# Design review: a minibinder against a Myxococcales lipocalin-like protein

The target, a lipocalin-like domain-containing protein from a Myxococcales bacterium: MRIVSILFAFTLLTACASEHESLQGTWSTNFDTEETITEDAWGANTIDQWDASTNTVIVRTPDDAEWSPGTYSKIIYTDPVEESFYYCIAAFGKETAEAALNEEVSVDDSDPDNAGCGDFAWTKMTLK

The starting design, a 64-residue minibinder: QDSFIFELIYLMQKVQGLIIKARKAEKKAKGKKKKKKKGFFIFEEFLEKLLKYLKKLAKEYQLQ

The site spans several target strands and their neighbouring loops. The target's Val59, Ile75, Ile89 and Phe92 form a hydrophobic patch, with Trp67 nearby. Phe31 sits on one target loop, and Asn114, Asp119, Phe120 and Ala121 on another. The binder lays its first helix along this surface, while its second helix reaches the target's Phe31, Thr33 and Glu34.

All structures and binding outcomes here are computed predictions, and none comes from an assay. Each variant is built on the best design so far, the incumbent, and compared with it. Swaps carry forward only when their variant becomes the incumbent.

## The strand surface, Trp67 and Phe31

The first variant combines I5W, Y10W, K14A and K21A. With these in place, the binder is predicted to underperform the starting design by a wide margin.

All four swaps lie on the first helix. Trp5 keeps the isoleucine's contact with the target's Thr33 and adds Glu35, which the binder's Ile9 stops touching. Trp10 still meets the target's Ile89 but loses Phe92. Ala14 stays against the target's Phe120, and Ala21 gives up a marginal contact with Asp119. The bulky indoles may fit poorly, but their effect cannot be separated from the removal of the lysines.

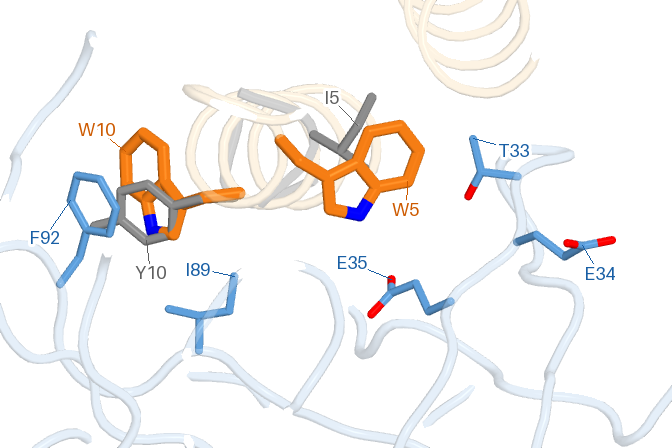
Y10W and I5W beside the target's Thr33, Glu35, Ile89 and Phe92, with old side chains gray, new ones orange and target residues blue. These views use one predicted model apiece and draw its polar contacts as dashes; the description keeps to bonds found in a majority of the models.

Computed for the single swap E7F: tighter binding to the target. This variant becomes the incumbent.

Glu7, on the first helix, lies against the target's Trp67 and Phe92 and hydrogen-bonds to Ser68. Phe7 gives up that bond and keeps both aromatic neighbours. A phenyl ring probably suits them better than a carboxylate, which is costly to shield from water.

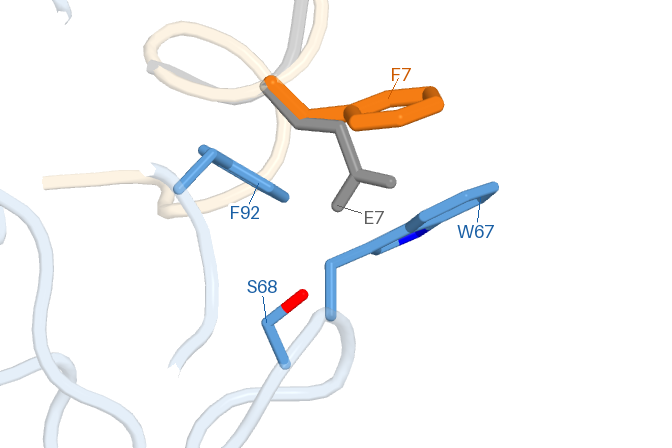
E7F with the target's Trp67, Ser68 and Phe92.

Modeling suggests that, upon M12Y, the binder loses a great deal of affinity, so Met12 stays.

Both side chains reach from the first helix to the target's Phe31. With tyrosine present, the binder's Leu8, Leu54 and Ala58 also meet Phe31, while Gln13 and Asn16's predecessor in the helix, Gln16, lose it. The binder's Phe6 also parts from the target's Val59. These scattered changes suggest that a rigid ring shifts the binder's seating where flexible methionine adapts.

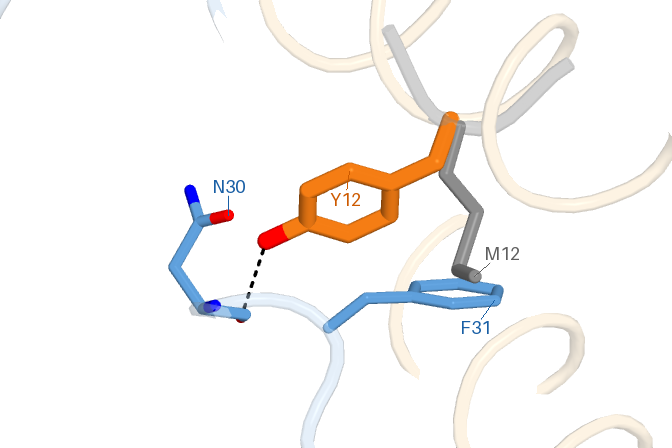
M12Y next to the target's Asn30 and Phe31.

The next change is I9T with Q16N and F40L. Its predicted effect is a tighter hold on the target, and all three swaps carry forward.

On the first helix, Thr9 keeps the target's Phe31 but drops the isoleucine's contact with Glu35. Asn16 meets the target's Phe31 and Ala121, as glutamine does. Position 40, on the second helix, has no lasting contact either way. Withdrawing a hydrophobic group from an acidic neighbour might help, but no swap is isolated and the contacts do not clearly explain the gain.

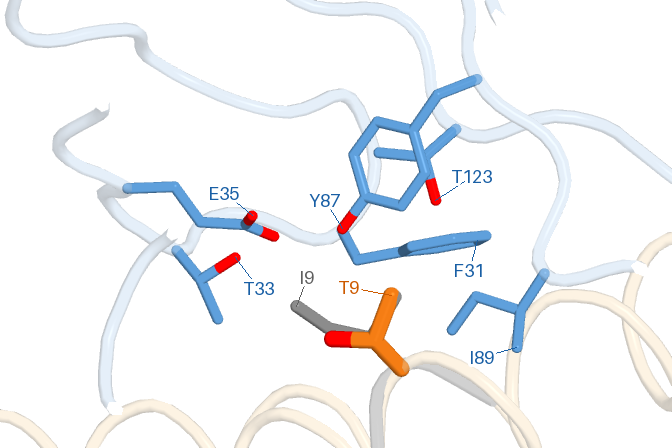
I9T among the target's Phe31, Thr33, Glu35, Tyr87, Ile89 and Thr123.

## Around the target's Ile89, Phe120 and Ala121

The expectation for F6V, Q13K, K14F and G17M together is much weaker binding, and the incumbent stands.

The variant cannot be placed reliably on the target, so only the old contacts are available. The binder's Phe6 covers the hydrophobic patch. Its Gln13 hydrogen-bonds to the target's Thr123 and the backbone of Tyr87 and Ile89, and makes a backbone-to-backbone bond with Ala121. Lys14 rests on the target's Phe120, and Gly17 skims that same loop. Valine could underfill the patch, lysine could disrupt the polar network, and the larger residues could crowd the loop. The blame cannot be divided.

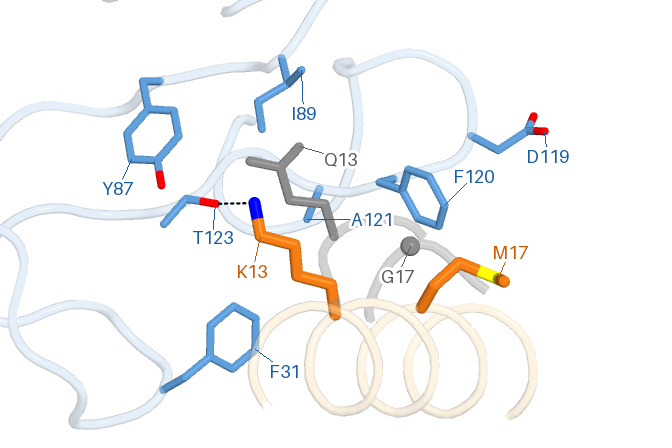
Q13K and G17M with the target's Tyr87, Ile89, Asp119, Phe120, Ala121 and Thr123.

With F4I, Q13N, K24Q and Q62P in place, the binder is predicted to fall far short of the incumbent.

Asn13 retains the target's Phe31 and a bond to the Ala121 backbone, but loses the bonds to Tyr87, Ile89 and Thr123. Being one methylene shorter, it may lack the reach. On the second helix, Pro62 loses the glutamine's contacts with the target's Thr33 and Glu34, including a hydrogen bond. Ile4 still meets the target's Trp67, and Gln24 loses a faint contact with Asn114. Elsewhere, a salt bridge from the binder's Lys21 to the target's Asp119 disappears, while the binder's Tyr61 gains a bond to Glu66. Several of these losses could contribute.

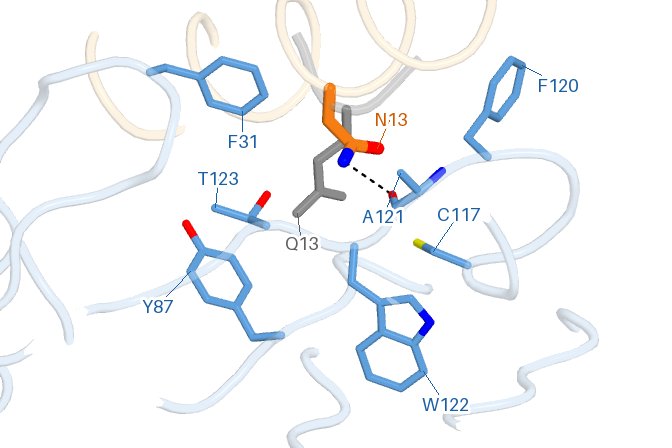
Q13N near the target's Phe31, Tyr87, Phe120, Ala121 and Thr123.

Computed for F4A, Q13E, G31K and Q62E: essentially unaltered binding. The swaps are not kept.

Glu13 has glutamine's length and preserves the bonds to the target's Ile89, Ala121 and Thr123, though not Tyr87. Glu62 reproduces the contacts of Gln62, Ala4 still touches the target's Trp67, and the binder's loop position 31 stays clear of the interface. Read alongside the previous variant, this suggests that reach and hydrogen bonding matter more than neutrality at positions 13 and 62. Position 4 appears not to need a ring.

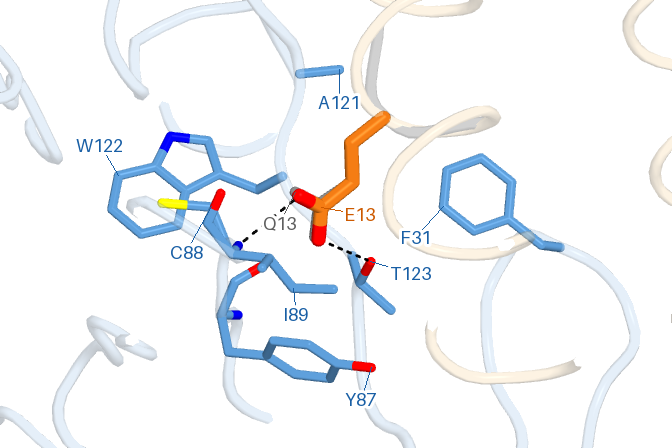
Q13E near the target's Phe31, Tyr87, Cys88, Ile89, Ala121 and Thr123.

Modeling suggests that, upon L18N, the binder loses affinity, so leucine remains.

Leu18, on the first helix, lies against the target's Phe120, which asparagine only grazes. The binder's Gln13 also loses its contact with the target's Phe31 and its bonds to Tyr87 and Ala121, while picking up Cys117. A polar amide is probably a poorer neighbour for the ring, and the disturbance at Gln13 may add to the cost.

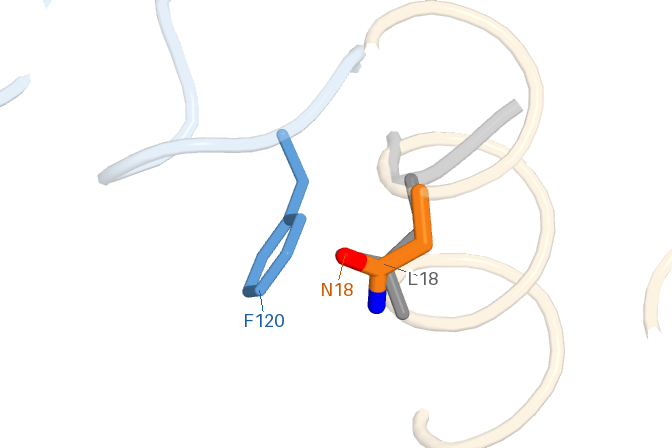
L18N beside the target's Phe120.

## The start of the first helix and the hydrophobic patch

The change here is S3P, F4T, K14G and K59L. The modelled hold on the target is tighter, and this variant becomes the incumbent.

Ser3 makes only glancing contacts, whereas Pro3 settles against the target's Ala44, Pro62 and Ala65. Proline is well tolerated in a helix's first turn and offers a compact nonpolar surface. Thr4 keeps the target's Trp67, and position 59 remains at the fringe of Asp32. Gly14 largely releases the target's Phe120, which now meets the binder's Tyr10 and Gln13 and no longer Leu18. Lys21 loses a bond to the target's Asp119 backbone. Either the proline or the repacking around Phe120 could account for the gain.

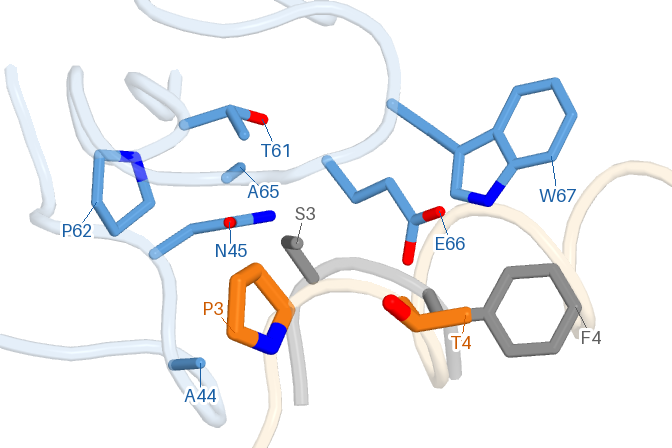
S3P and F4T with the target's Ala44, Pro62, Ala65 and Trp67.

For F6L, F7M, Q13R and L51F, the expectation is that binding weakens greatly, and none is retained.

No dependable bound arrangement emerges. In the incumbent, Phe6 and Phe7 cover the target's hydrophobic patch and Trp67, Gln13 makes its hydrogen bonds, and Leu51 reaches the target's Phe31 from the second helix. Removing two rings while putting a long cation at position 13 plausibly harms both packing and polar fit. Both variants with a basic residue at 13 lack a reliable placement, but both also replace Phe6, so the cause remains open.

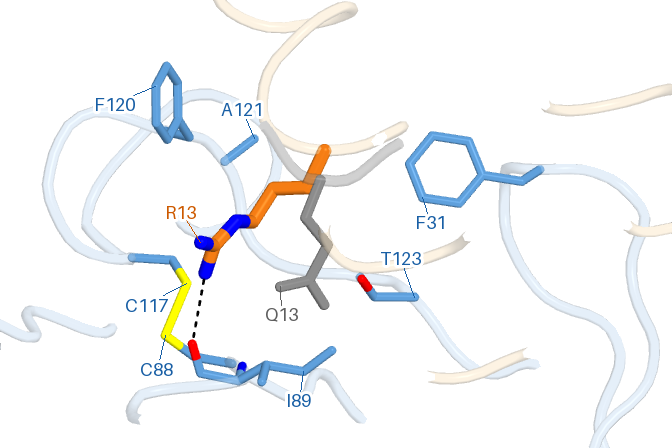
Q13R with the target's Phe31, Ile89, Phe120, Ala121 and Thr123.

With P3V, F7I, K55S and Y61E in place, the binder is predicted to perform far below the incumbent.

Val3 keeps the target's Ala44 and Ala65 and trades Pro62 for Thr61. Ile7 still meets the target's Trp67 and Phe92. On the second helix, Ser55 replaces packing against the target's Phe31 with a bond to its backbone, and Glu61 loses a slight contact with Glu66. The binder's Phe6 also leaves the target's Val59 and Ile75, and Thr9 leaves Phe31. Beta-branched residues near Phe6 may unseat it, although the second-helix swaps could matter too.

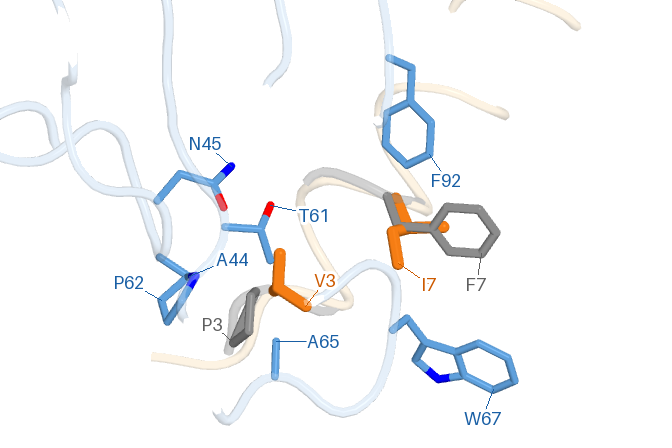
P3V and F7I with the target's Ala44, Thr61, Pro62, Ala65, Trp67 and Phe92.

## The Asp119 loop, Phe92 and the binder's outer positions

Computed for F7A, G17A and I20L: weaker binding, which leaves the incumbent in place.

Ala7 still touches the target's Trp67 and Phe92, but a methyl offers much less surface than a ring. Ala17 presses against the target's Phe120 and Ala121, which glycine only brushes, and Leu20 keeps the contact with Asn114. The binder's Lys21 loses its salt bridge to the target's Asp119. Thinner packing at 7 and crowding at 17 are both plausible causes.

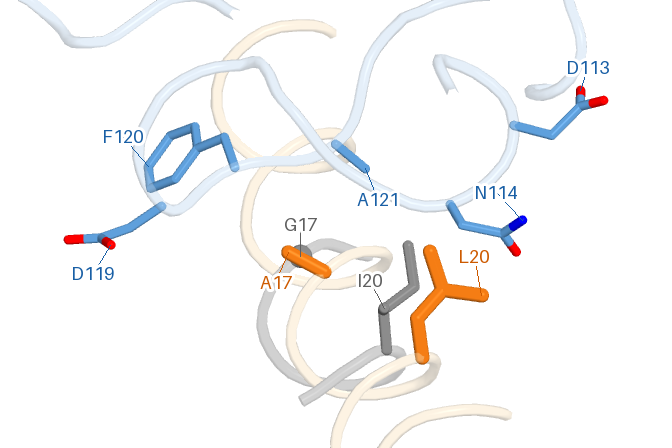
G17A and I20L along the target's Asp113, Asn114, Asp119, Phe120 and Ala121.

Modeling suggests that, upon Y10L, the binder retains about the same affinity. The incumbent keeps Tyr10.

Leucine meets the same target residues as tyrosine: Ile89, Phe92 and Phe120. This first-helix position seems to need hydrophobic bulk of a suitable size, with neither ring nor hydroxyl essential.

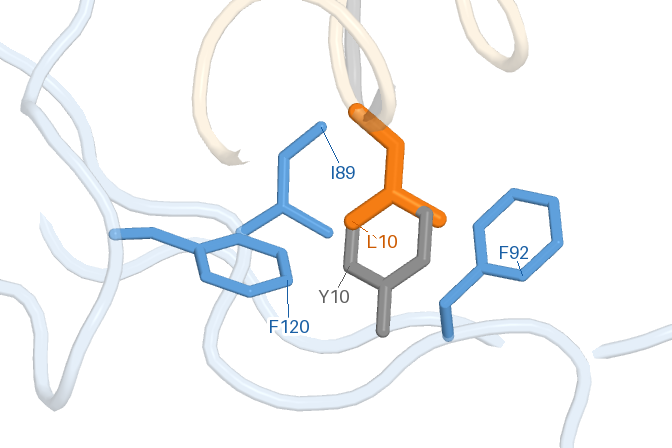
Y10L against the target's Ile89, Phe92 and Phe120.

The next change is K34P. The predicted hold is neither tighter nor looser, and the swap is set aside.

Position 34, on the second helix, has no persistent target contact with either residue. Proline can disrupt a helix, but this close to the connecting loop it may disturb little.

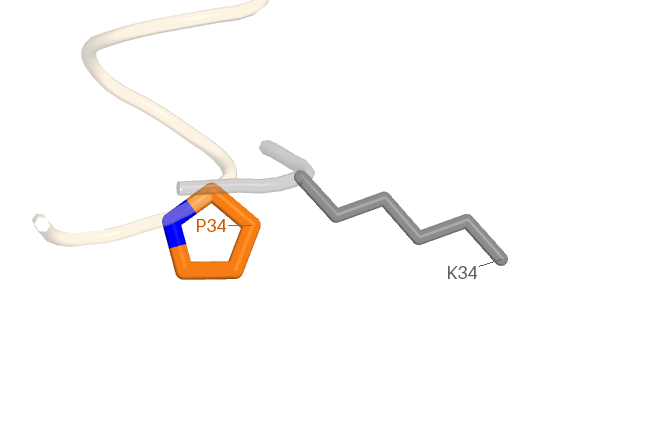
K34P on the binder, with no target residue near enough to be drawn.

The expectation for G17I alone is that it weakens binding, so glycine stays.

Isoleucine makes firm contact with the target's Asp119, Phe120 and Ala121, where glycine sits at the edge of contact. Yet the binder's Lys21 again loses its packing and salt bridge with Asp119. Since the alanine-containing variant shows the same loss, a side chain at 17 likely holds this loop away from Lys21. Added contact does not necessarily improve the fit.

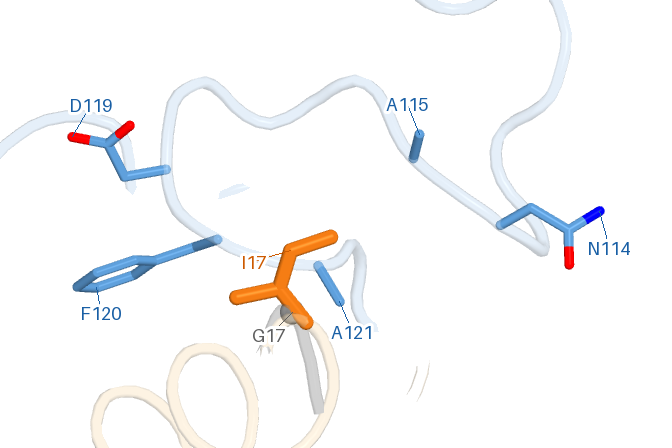
G17I facing the target's Asn114, Ala115, Asp119, Phe120 and Ala121.

With Y10L, K30E and E45K in place, the binder is predicted to match the incumbent, and does not replace it.

Leu10 again preserves the contacts with the target's Ile89, Phe92 and Phe120. The charge reversals, in the binder's loop and second helix, fall at positions that do not engage the target, which probably explains their lack of effect.

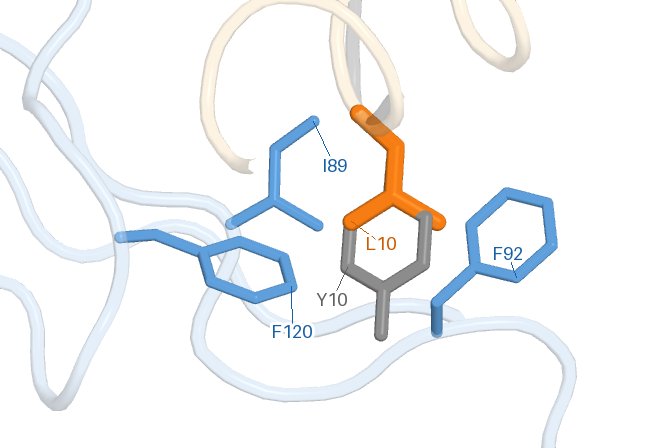
Y10L in this combination, with the target's Ile89, Phe92 and Phe120.

Computed for D2N, Y10L and E45K: binding is about unaltered, and the incumbent stands.

Position 2, just ahead of the first helix, only grazes the target's Ala44 as either acid or amide. Leu10 keeps the tyrosine's partners, and Lys45 remains off the interface. The negative charge at position 2 appears dispensable.

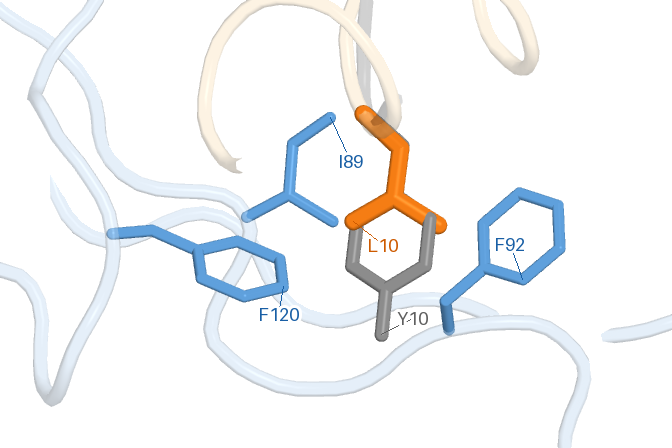
Y10L and the neighbouring target residues Ile89, Phe92 and Phe120.

## What the target wants from a binder

The best design overall carries S3P, F4T, E7F, I9T, K14G, Q16N, F40L and K59L. It is predicted to bind far better than the start, and its interface is modelled with confidence.

Its sequence: QDPTIFFLTYLMQGVNGLIIKARKAEKKAKGKKKKKKKGLFIFEEFLEKLLKYLKKLALEYQLQ

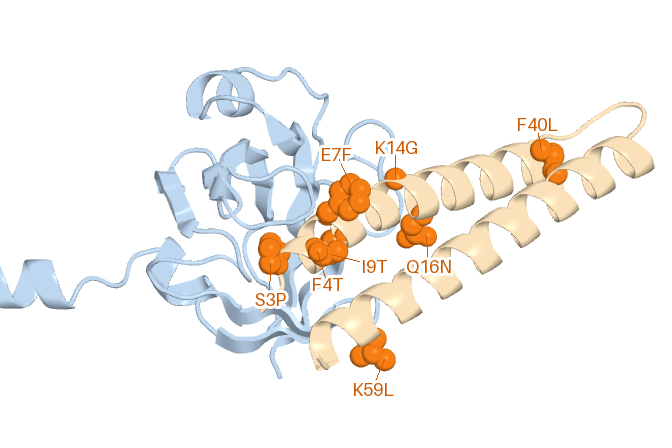
The whole final complex, with the target pale blue, the binder pale orange and side chains that differ from the start as orange spheres.

The predictions favor a first helix that combines hydrophobic packing with a polar anchor. Phe6 covers the target's hydrophobic patch, and Phe7 meets Trp67 and Phe92; E7F is the only gain traced to a single swap. Position 10 accepts tyrosine or leucine. Gln13 supplies hydrogen bonds to the target's Tyr87, Ile89, Ala121 and Thr123. Glutamate appears tolerated there, whereas asparagine, lysine and arginine occur only in much poorer variants that also carry other swaps.

Around the target's Phe31, the favored binder residues are Thr9, a flexible Met12 and Asn16, supported by Leu51 and Lys55, while Gln62 bonds to the backbone of the target's Glu34. Along the target's Asp119 loop, the predictions favor glycine at 17, leucine over asparagine at 18, and a Lys21 free to form its salt bridge. Pro3, Thr4 and Gly14 belong to a favorable combination, though their separate contributions are unknown.

The clearest things to avoid are an acid at 7, tyrosine at 12, bulk at 17 and a short polar residue at 18. Tryptophans at 5 and 10, and smaller replacements for Phe6 or Phe7, are suspect on the evidence of combined swaps. The charge changes tried away from the interface make little predicted difference.